# Designing a minibinder against phosphopantetheine adenylyltransferase

The target is phosphopantetheine adenylyltransferase from *Methylococcus capsulatus*.

Target sequence: MNVTAIYPGTFDPITLGHADLVGRASRIFDRVILAVAESKAKTPLFDFGERLALAREAVAEMPNVEVVGFNSLLVDCARTHGATVILRGLRAVSDFEFEFQMAGMNRSLGPEIETIFLTPGESYAFLSSSVIREIAKFGGDVSAFVPGHVRAALMRKFAGSG

Starting binder, 90 residues: MSLIEKIVGKEAGKILKKEMGIYEAEDMDEKLLIKKSEKIYEIAKKRIPNTKKGKLLKMGANVFKMLIQNGIYDYRLKQVILMMKEIAKQ

Folding the sequences together gives this model.
């Protein structure tokens, strides 16, 4: 049975926590769609094209992972790409209630699509894109938390912040 | 007339759709988002009956409020609004 999972996010930017989760998913599922959301509530640090490019490079060595953009309802995006699994990370108990309720809403809209949660690897339990953006904004070293190309991109974004 | 308008009445339905639609405008002030999320939840809690679809709409309003309260302003805020709109159409 060939199972395609979709892993949605803003990925502003993609982190080693995201890459760890996708890498683990790529060993469980036949195909993984890394779905980059086109917009978010606040202006992102990286525009949509940048986020796609950063994500594509981060997963370039994973042959069964494909990066796509989406601006639609997630279940519609899943249907378009043949995904029957929505993959989400759970980092903390505080995430559980809204992720659980969002999964229930998505099940109602797409009953053929299951939501599956993965917990973070130990090294990435505290990691989020927003924390990474904050550290980089103040000149902190994010080398342990993002791929090298993402670190370089963050440095370029804040190079003029003098 | 949308399903949400049929459930909660035309006037309350217009208010709820307006509050949800204002969020679709990007880069809203954080204080305004907090106030809108609380208003959406208050309307949903008081006006939407506990039918099958009504429970889902209340769940969406609660998720929207929780994301705002936790400072989460990523793609999920728009997804909750889109999900609520789709549920309300049915």
């Amino acid at each position: 049975m060939n199972v395609t999972a979709i892993y949605p996010g803003t990925f502003d930017p993609i982190t080693l926590g995201h890459a760890d989760l996708v890498g683990r998913a790529s060993r469980i599922f036949d195909r993984v769609i890394l779905a980059v959301a086109e917009s978010k509530a606040k202006t992102p640090l990286f525009d949509f094209g940048e986020r796609l490019a950063l994500a594509r490079e981060a997963v370039a060595e994973m042959p069964n992972v494909e990066v796509v953009g989406f601006n639609s309802l997630l279940v519609d995006c899943a249907r378009t790409h043949g995904a029957t699994v929505i993959l989400r990370g759970l980092r903390a108990v505080s995430d559980f209630e809204f992720e659980f309720q969002m999964a229930g809403m998505n099940r109602s809209l797409g009953p053929e699509i299951e939501t599956i949660f993965l917990t973070p690897g130990e090294s990435y339990a505290f990691l989020s894109s927003s924390v990474i953006r904050e550290i980089a904004k103040f000149g902190g070293d994010v080398s342990a938390f993002v791929p090298g190309h993402v670190r370089a991109a963050l440095m370029r974004k804040f190079a003029g912040s003098g | 007339m949308s399903l949400i308008e049929k459930i909660v009445g035309k006037e309350a339905g217009k208010i709820l759709k307006k509050e949800m639609g204002i969020y679709e405008a990007e880069d809203m002030d954080e204080k305004l988002l907090i106030k809108k999320s609380e208003k959406i939840y208050e309307i949903a809690k008081k006006r939407i009956p506990n039918t099958k679809k009504g429970k889902l709409l209340k769940m969406g309003a609660n998720v929207f409020k929780m994301l705002i309260q936790n400072g989460i302003y990523d793609y999920r805020l728009k997804q909750v609004i889109l999900m609520m709109k789709e549920i309300a159409k049915q």

All structures and binding effects here are computed, and none has been tested experimentally.

## Round 1: N70R

The binder's N70, in helix 3, has no steady target contact. With arginine there, predicted binding is essentially unchanged, so the starting design remains the baseline. R70 packs against the target's F98, while binder E30 loses its salt bridge to target K42. The two changes may offset each other.

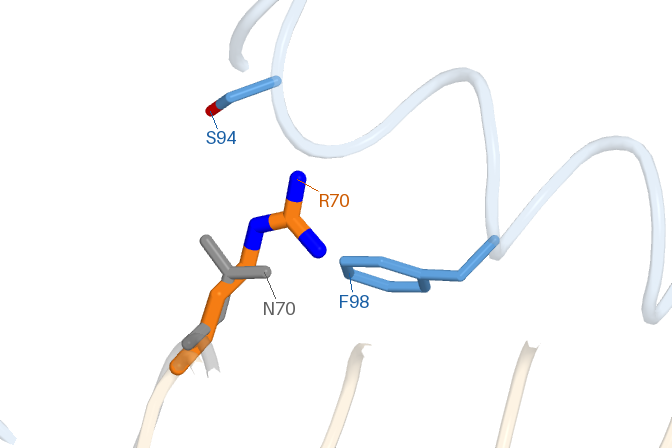
N70R near target S94 and F98, with the old side chain gray, the new one orange and target residues blue. Here and below, any dashes link polar atoms that lie close in one sampled model; the discussion ignores those that don't recur across predictions.

## Round 2: S37A

S37, in binder helix 2, makes no lasting contact with the target. Predicted binding after S37A is better, and this variant becomes the baseline. A37 makes no contact either, though binder E26 gains a hydrogen bond to target T43. Alanine favors helices more than serine does, so it may help by steadying the fold.

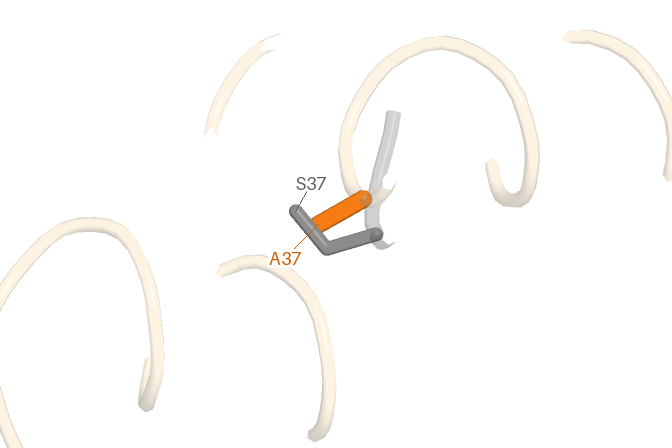
S37A, with no target residue close enough to draw.

## Round 3: E42N

The binder's E42, also in helix 2, lacks a steady partner on the target. The E42N variant is predicted to perform worse than the baseline and is dropped. N42 also stays clear, while the hydrogen bond to target T43 passes from binder E26 to D27, which meets its backbone. Losing the negative charge may matter indirectly.

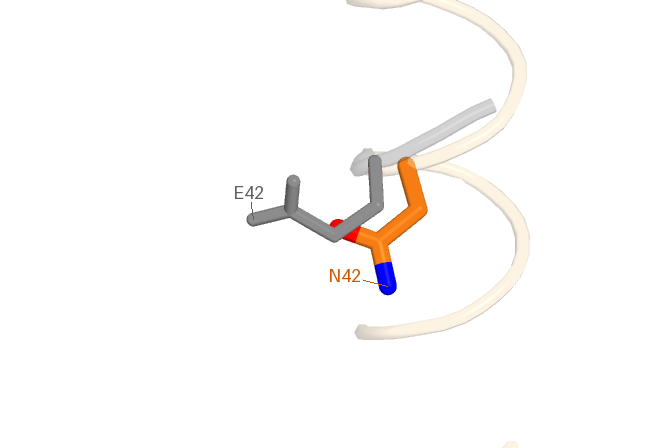
E42N, with no target residue in range.

## Round 4: E19M

E19, in binder helix 1, has no consistent target contact. The modelled interface with methionine is likely better, so E19M joins S37A in the baseline. M19 makes no steady contact itself. Elsewhere, binder N70 now packs on target F98, while the hydrogen bonds from binder E26 to target T43 and from the binder's Y75 backbone to target T10 disappear. These shifts do not clearly explain the gain.

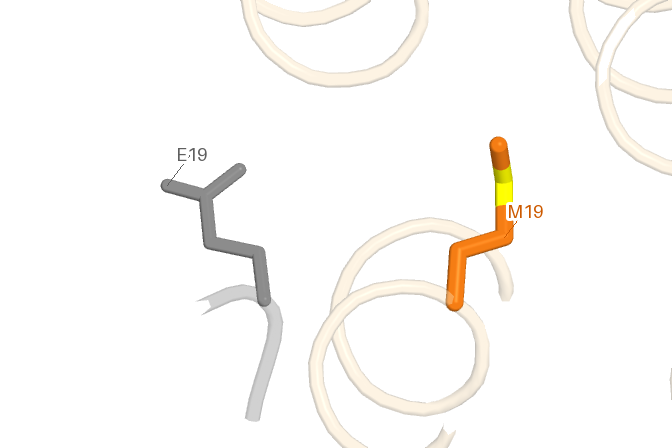
E19M, with the old binder laid onto the new pose and no target residue near enough to show.

## Round 5: Y23F

Y23, in binder helix 1, rests against the target's K40. Swapping in phenylalanine leaves predicted binding about the same, and the baseline stands. F23 keeps the contact, suggesting that the tyrosine hydroxyl adds little.

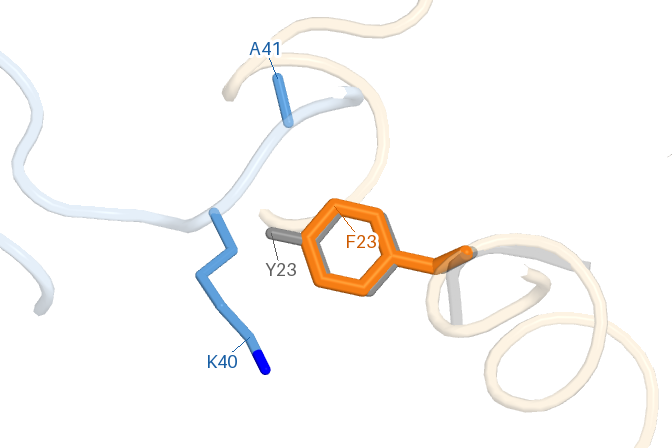
Y23F beside target K40 and A41.

## Round 6: E42D

This substitution shortens the binder's E42, which has no steady target contact. Expected binding after E42D is on par with the baseline, so glutamate stays. D42 gains no contact. Aspartate keeps the charge that asparagine removed, which fits a preference for an acid here, although the two were tested on different baselines.

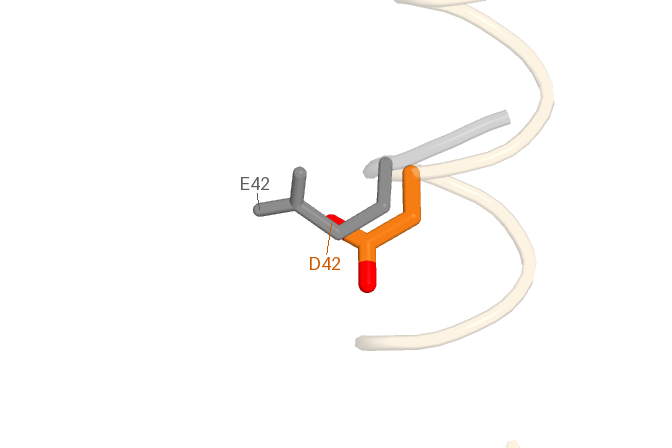
E42D, with no target residue close enough to appear.

## Round 7: Y75R

The binder's Y75, in helix 4, packs against target P8, G9, A37 and F70 and hydrogen-bonds to target R88. The arginine variant is predicted to perform worse and is set aside. R75 still lies against P8, G9 and A37 and bonds to the P8 backbone, but it loses F70. It also brings a positive charge close to R88, probably replacing a favorable interaction with repulsion.

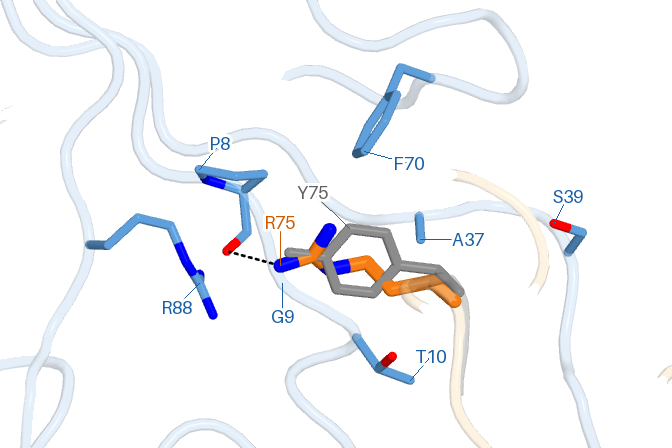
Y75R among target P8, G9, T10, A37, S39, F70 and R88.

## Round 8: L67F

L67, in binder helix 3, leans on the target's F98. With phenylalanine, the modelled interface is likely worse, so leucine stays. F67 touches target F98 and M102, and binder V80 also packs on M102, but binder N62 loses its hydrogen bond to target Q101. The ring may push the helices out of their preferred fit despite adding contacts.

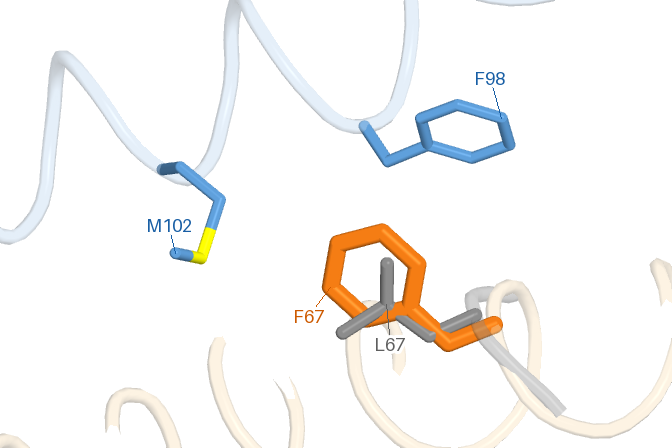
L67F against target F98 and M102.

## Round 9: R76A

The binder's R76, in helix 4, forms a salt bridge with target E99 and packs on M102, while sitting near the like-charged R88. With alanine, predicted binding deteriorates sharply, and the substitution is rejected. The variant cannot be placed reliably on the target, so its contacts are unknown. Alanine can supply neither arginine's charge nor its reach, and the pair of losses probably removes an anchor.

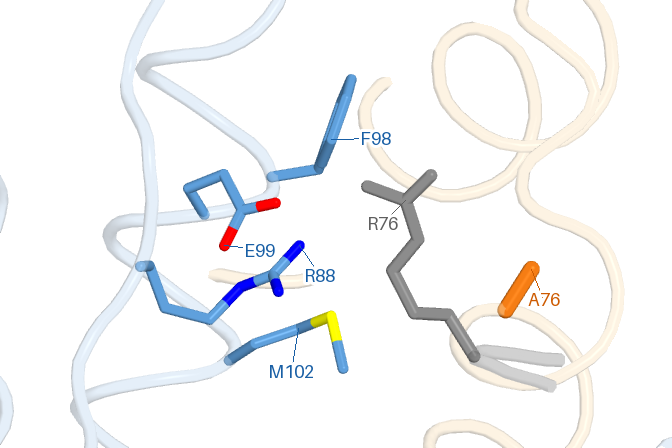
R76A laid onto the earlier design's pose, near target R88, F98, E99 and M102.

## Round 10: N70Q

In the current baseline, binder N70 touches target F98. Predicted binding after N70Q is comparable, and asparagine is retained. Q70 keeps that contact, packs on target S94 and hydrogen-bonds to its backbone, while binder V63 picks up F98. A new hydrogen bond may gain little when it simply replaces one to water.

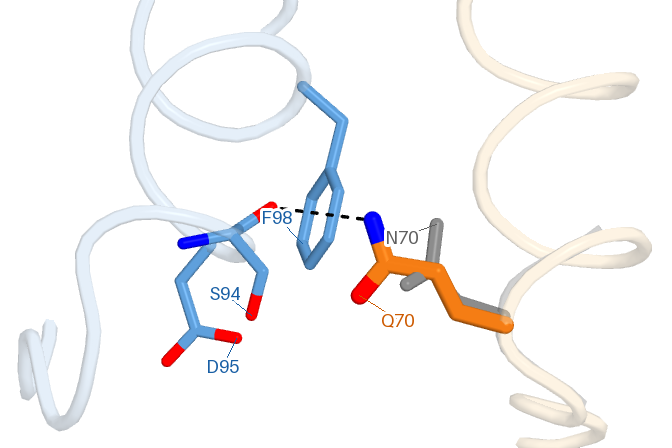
N70Q near target S94, D95 and F98.

## Round 11: Y75E

Here glutamate replaces binder Y75, with its packing on target P8, G9, A37 and F70 and its hydrogen bond to R88. The variant is predicted to perform on par with the baseline, which stays as it is. E75 keeps G9 and A37, hydrogen-bonds to target T10 and forms a salt bridge with R88. Elsewhere, binder V80 packs on target M102 and binder N70 leaves target F98. The polar contacts plausibly repay the lost ring packing. Together with Y75R, this suggests that the site welcomes a partner for R88 and resists a positive charge.

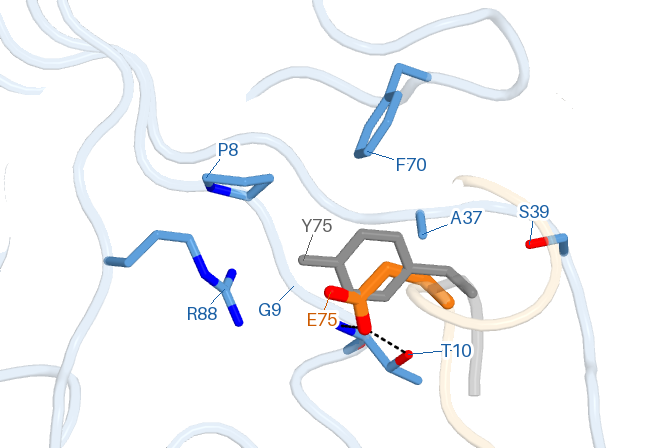
Y75E surrounded by target P8, G9, T10, A37, S39, F70 and R88.

## Round 12: K78Y

K78, in binder helix 4, only grazes the target's N71. With tyrosine, the modelled interface is likely about equal, and lysine stays. Y78 brushes target S39 and N71, and binder L82 gains packing on target S72. Position 78 seems too peripheral for either side chain to contribute much.

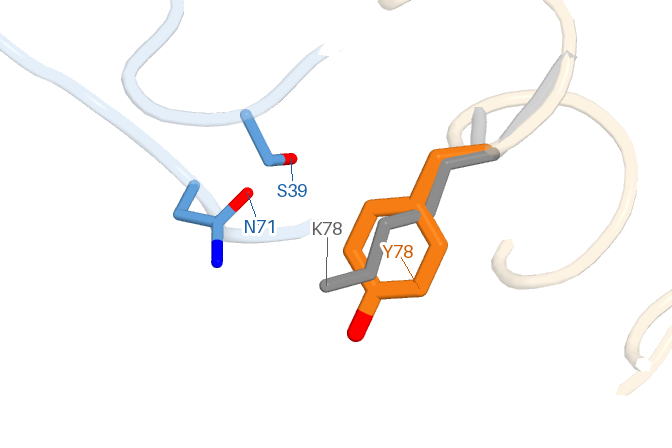
K78Y beside target S39 and N71.

## Round 13: V80W

The binder's V80, in helix 4, lightly touches target M102 and M105. With tryptophan, predicted binding falls steeply, and the variant is discarded. W80 packs on target Q101, M102 and M105, and binder I87 reaches M105. However, binder L56, M59 and N62 lose their contacts with target S108, M105 and Q101, respectively. The large ring probably wedges helix 3 away, so a light contact need not mean there is room to fill.

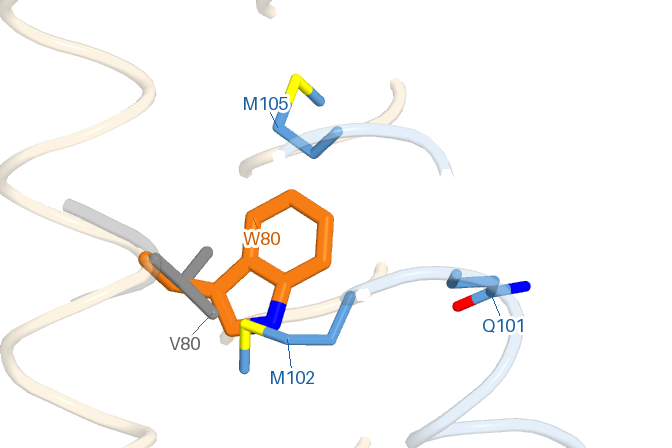
V80W facing target Q101, M102 and M105.

## Round 14: L56Y

L56, in binder helix 3, packs against the target's S108. Expected binding after L56Y roughly matches the baseline, so leucine remains. Y56 makes the same contact, suggesting that this edge of the interface has room for a ring but offers it nothing extra.

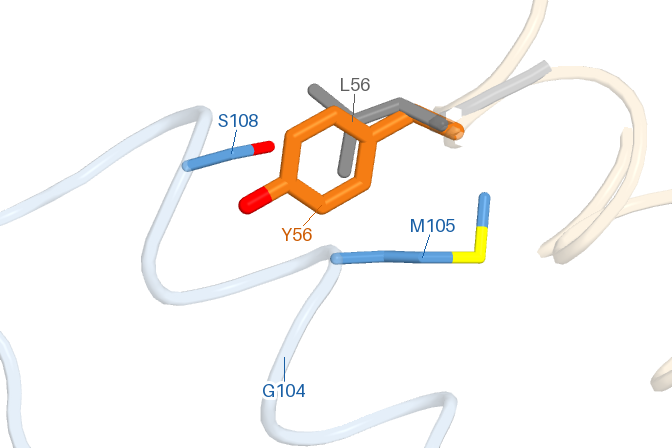
L56Y near target G104, M105 and S108.

## Round 15: R76W

Tryptophan now replaces binder R76, which pairs with target E99 and lies against M102, close to R88. The variant is predicted to perform worse than the baseline and is not kept. W76 packs on target L74, R88 and M102, but the salt bridge is gone, and binder N70 loses target F98. The penalty is smaller than with alanine, which suggests that bulk recovers part of arginine's contribution while the charge still matters.

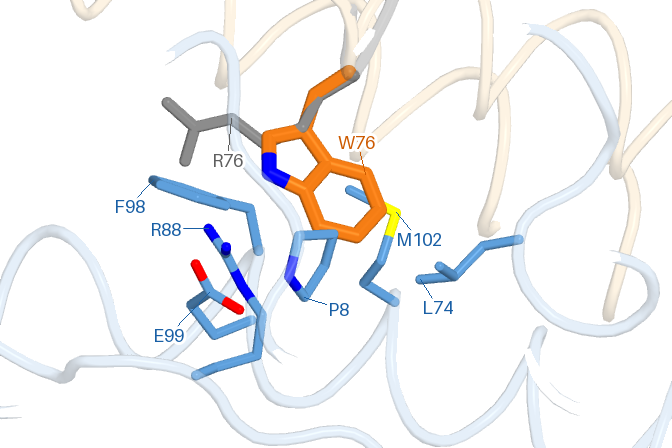
R76W among target P8, L74, R88, F98, E99 and M102.

## Round 16: V63L

V63, in binder helix 3, sits against target Q101 and M102. The modelled interface with leucine is likely worse, so valine stays. L63 adds target F98, and binder E30 and L82 gain contacts with target K42 and S72. Yet binder M59 loses target Q101 and M105, and binder L56 loses target S108. Even one extra carbon may lift this part of the helix off the target.

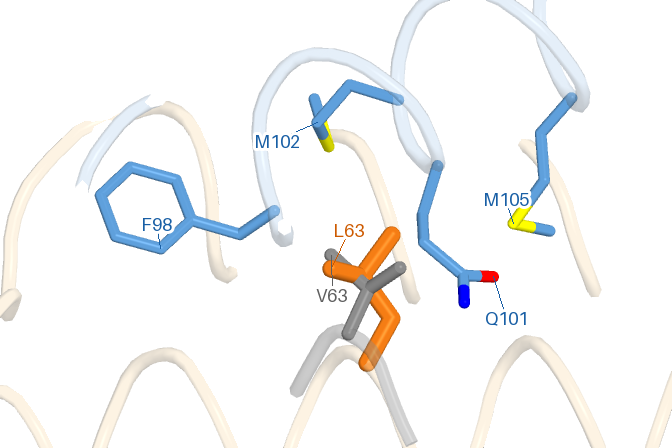
V63L against target F98, Q101, M102 and M105.

## Round 17: M83Y

The binder's M83, in helix 4, nestles among target L73, M105 and L109. With tyrosine, predicted binding deteriorates, and methionine is kept. Y83 holds M105 and L109 but loses L73. Binder V63 and V80 gain target M105 and binder L82 gains target S72, while binder L56 loses target S108 and binder M59 and N62 lose target Q101. Flexible methionine probably fits this hydrophobic patch more easily than a rigid ring.

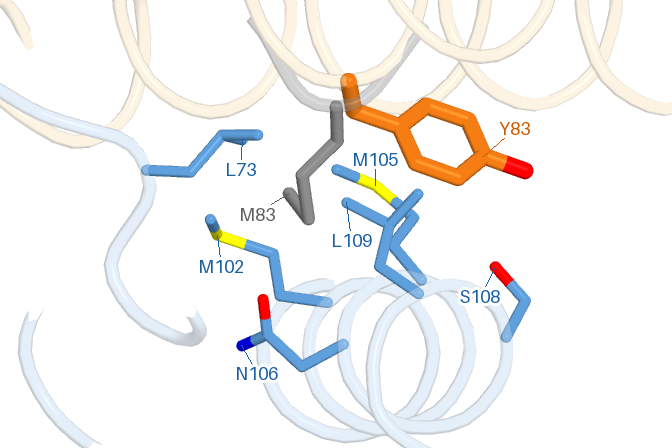
M83Y among target L73, M102, M105, N106, S108 and L109.

## The final design

The best design carries E19M and S37A. It is predicted to bind far better than the start, with a confidently modelled interface, although neither changed residue steadily touches the target.

Final sequence: MSLIEKIVGKEAGKILKKMMGIYEAEDMDEKLLIKKAEKIYEIAKKRIPNTKKGKLLKMGANVFKMLIQNGIYDYRLKQVILMMKEIAKQ

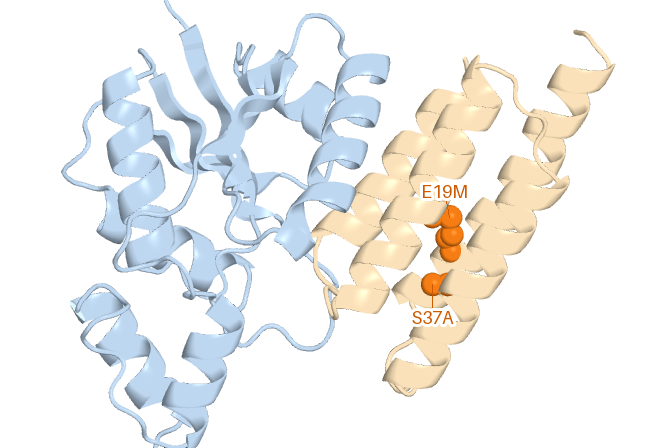
The final complex, with the target pale blue, the binder pale orange and the side chains that differ from the start as orange spheres.

## What this target wants from a binder

The predictions favor an interface carried by binder helices 3 and 4. Binder position 76 does best with arginine, whose long, positive side chain reaches target E99 and covers M102. Position 75 suits tyrosine or glutamate, either of which engages target R88, while arginine is best avoided there.

Against the target's helical surface from F98 to L109, the models favor modest or flexible hydrophobic side chains: the binder's V63, L67, V80 and M83. Enlarging any of them lowers predicted binding and disrupts contacts made by binder L56, M59 or N62. Binder Q79 also hydrogen-bonds to the backbone of target S72 and L74, although its importance is untested.

Binder positions 23, 56, 70 and 78 tolerate the alternatives tried, with no clear benefit. Away from the target, the predictions favor methionine at binder position 19, alanine at 37 and an acidic residue at 42.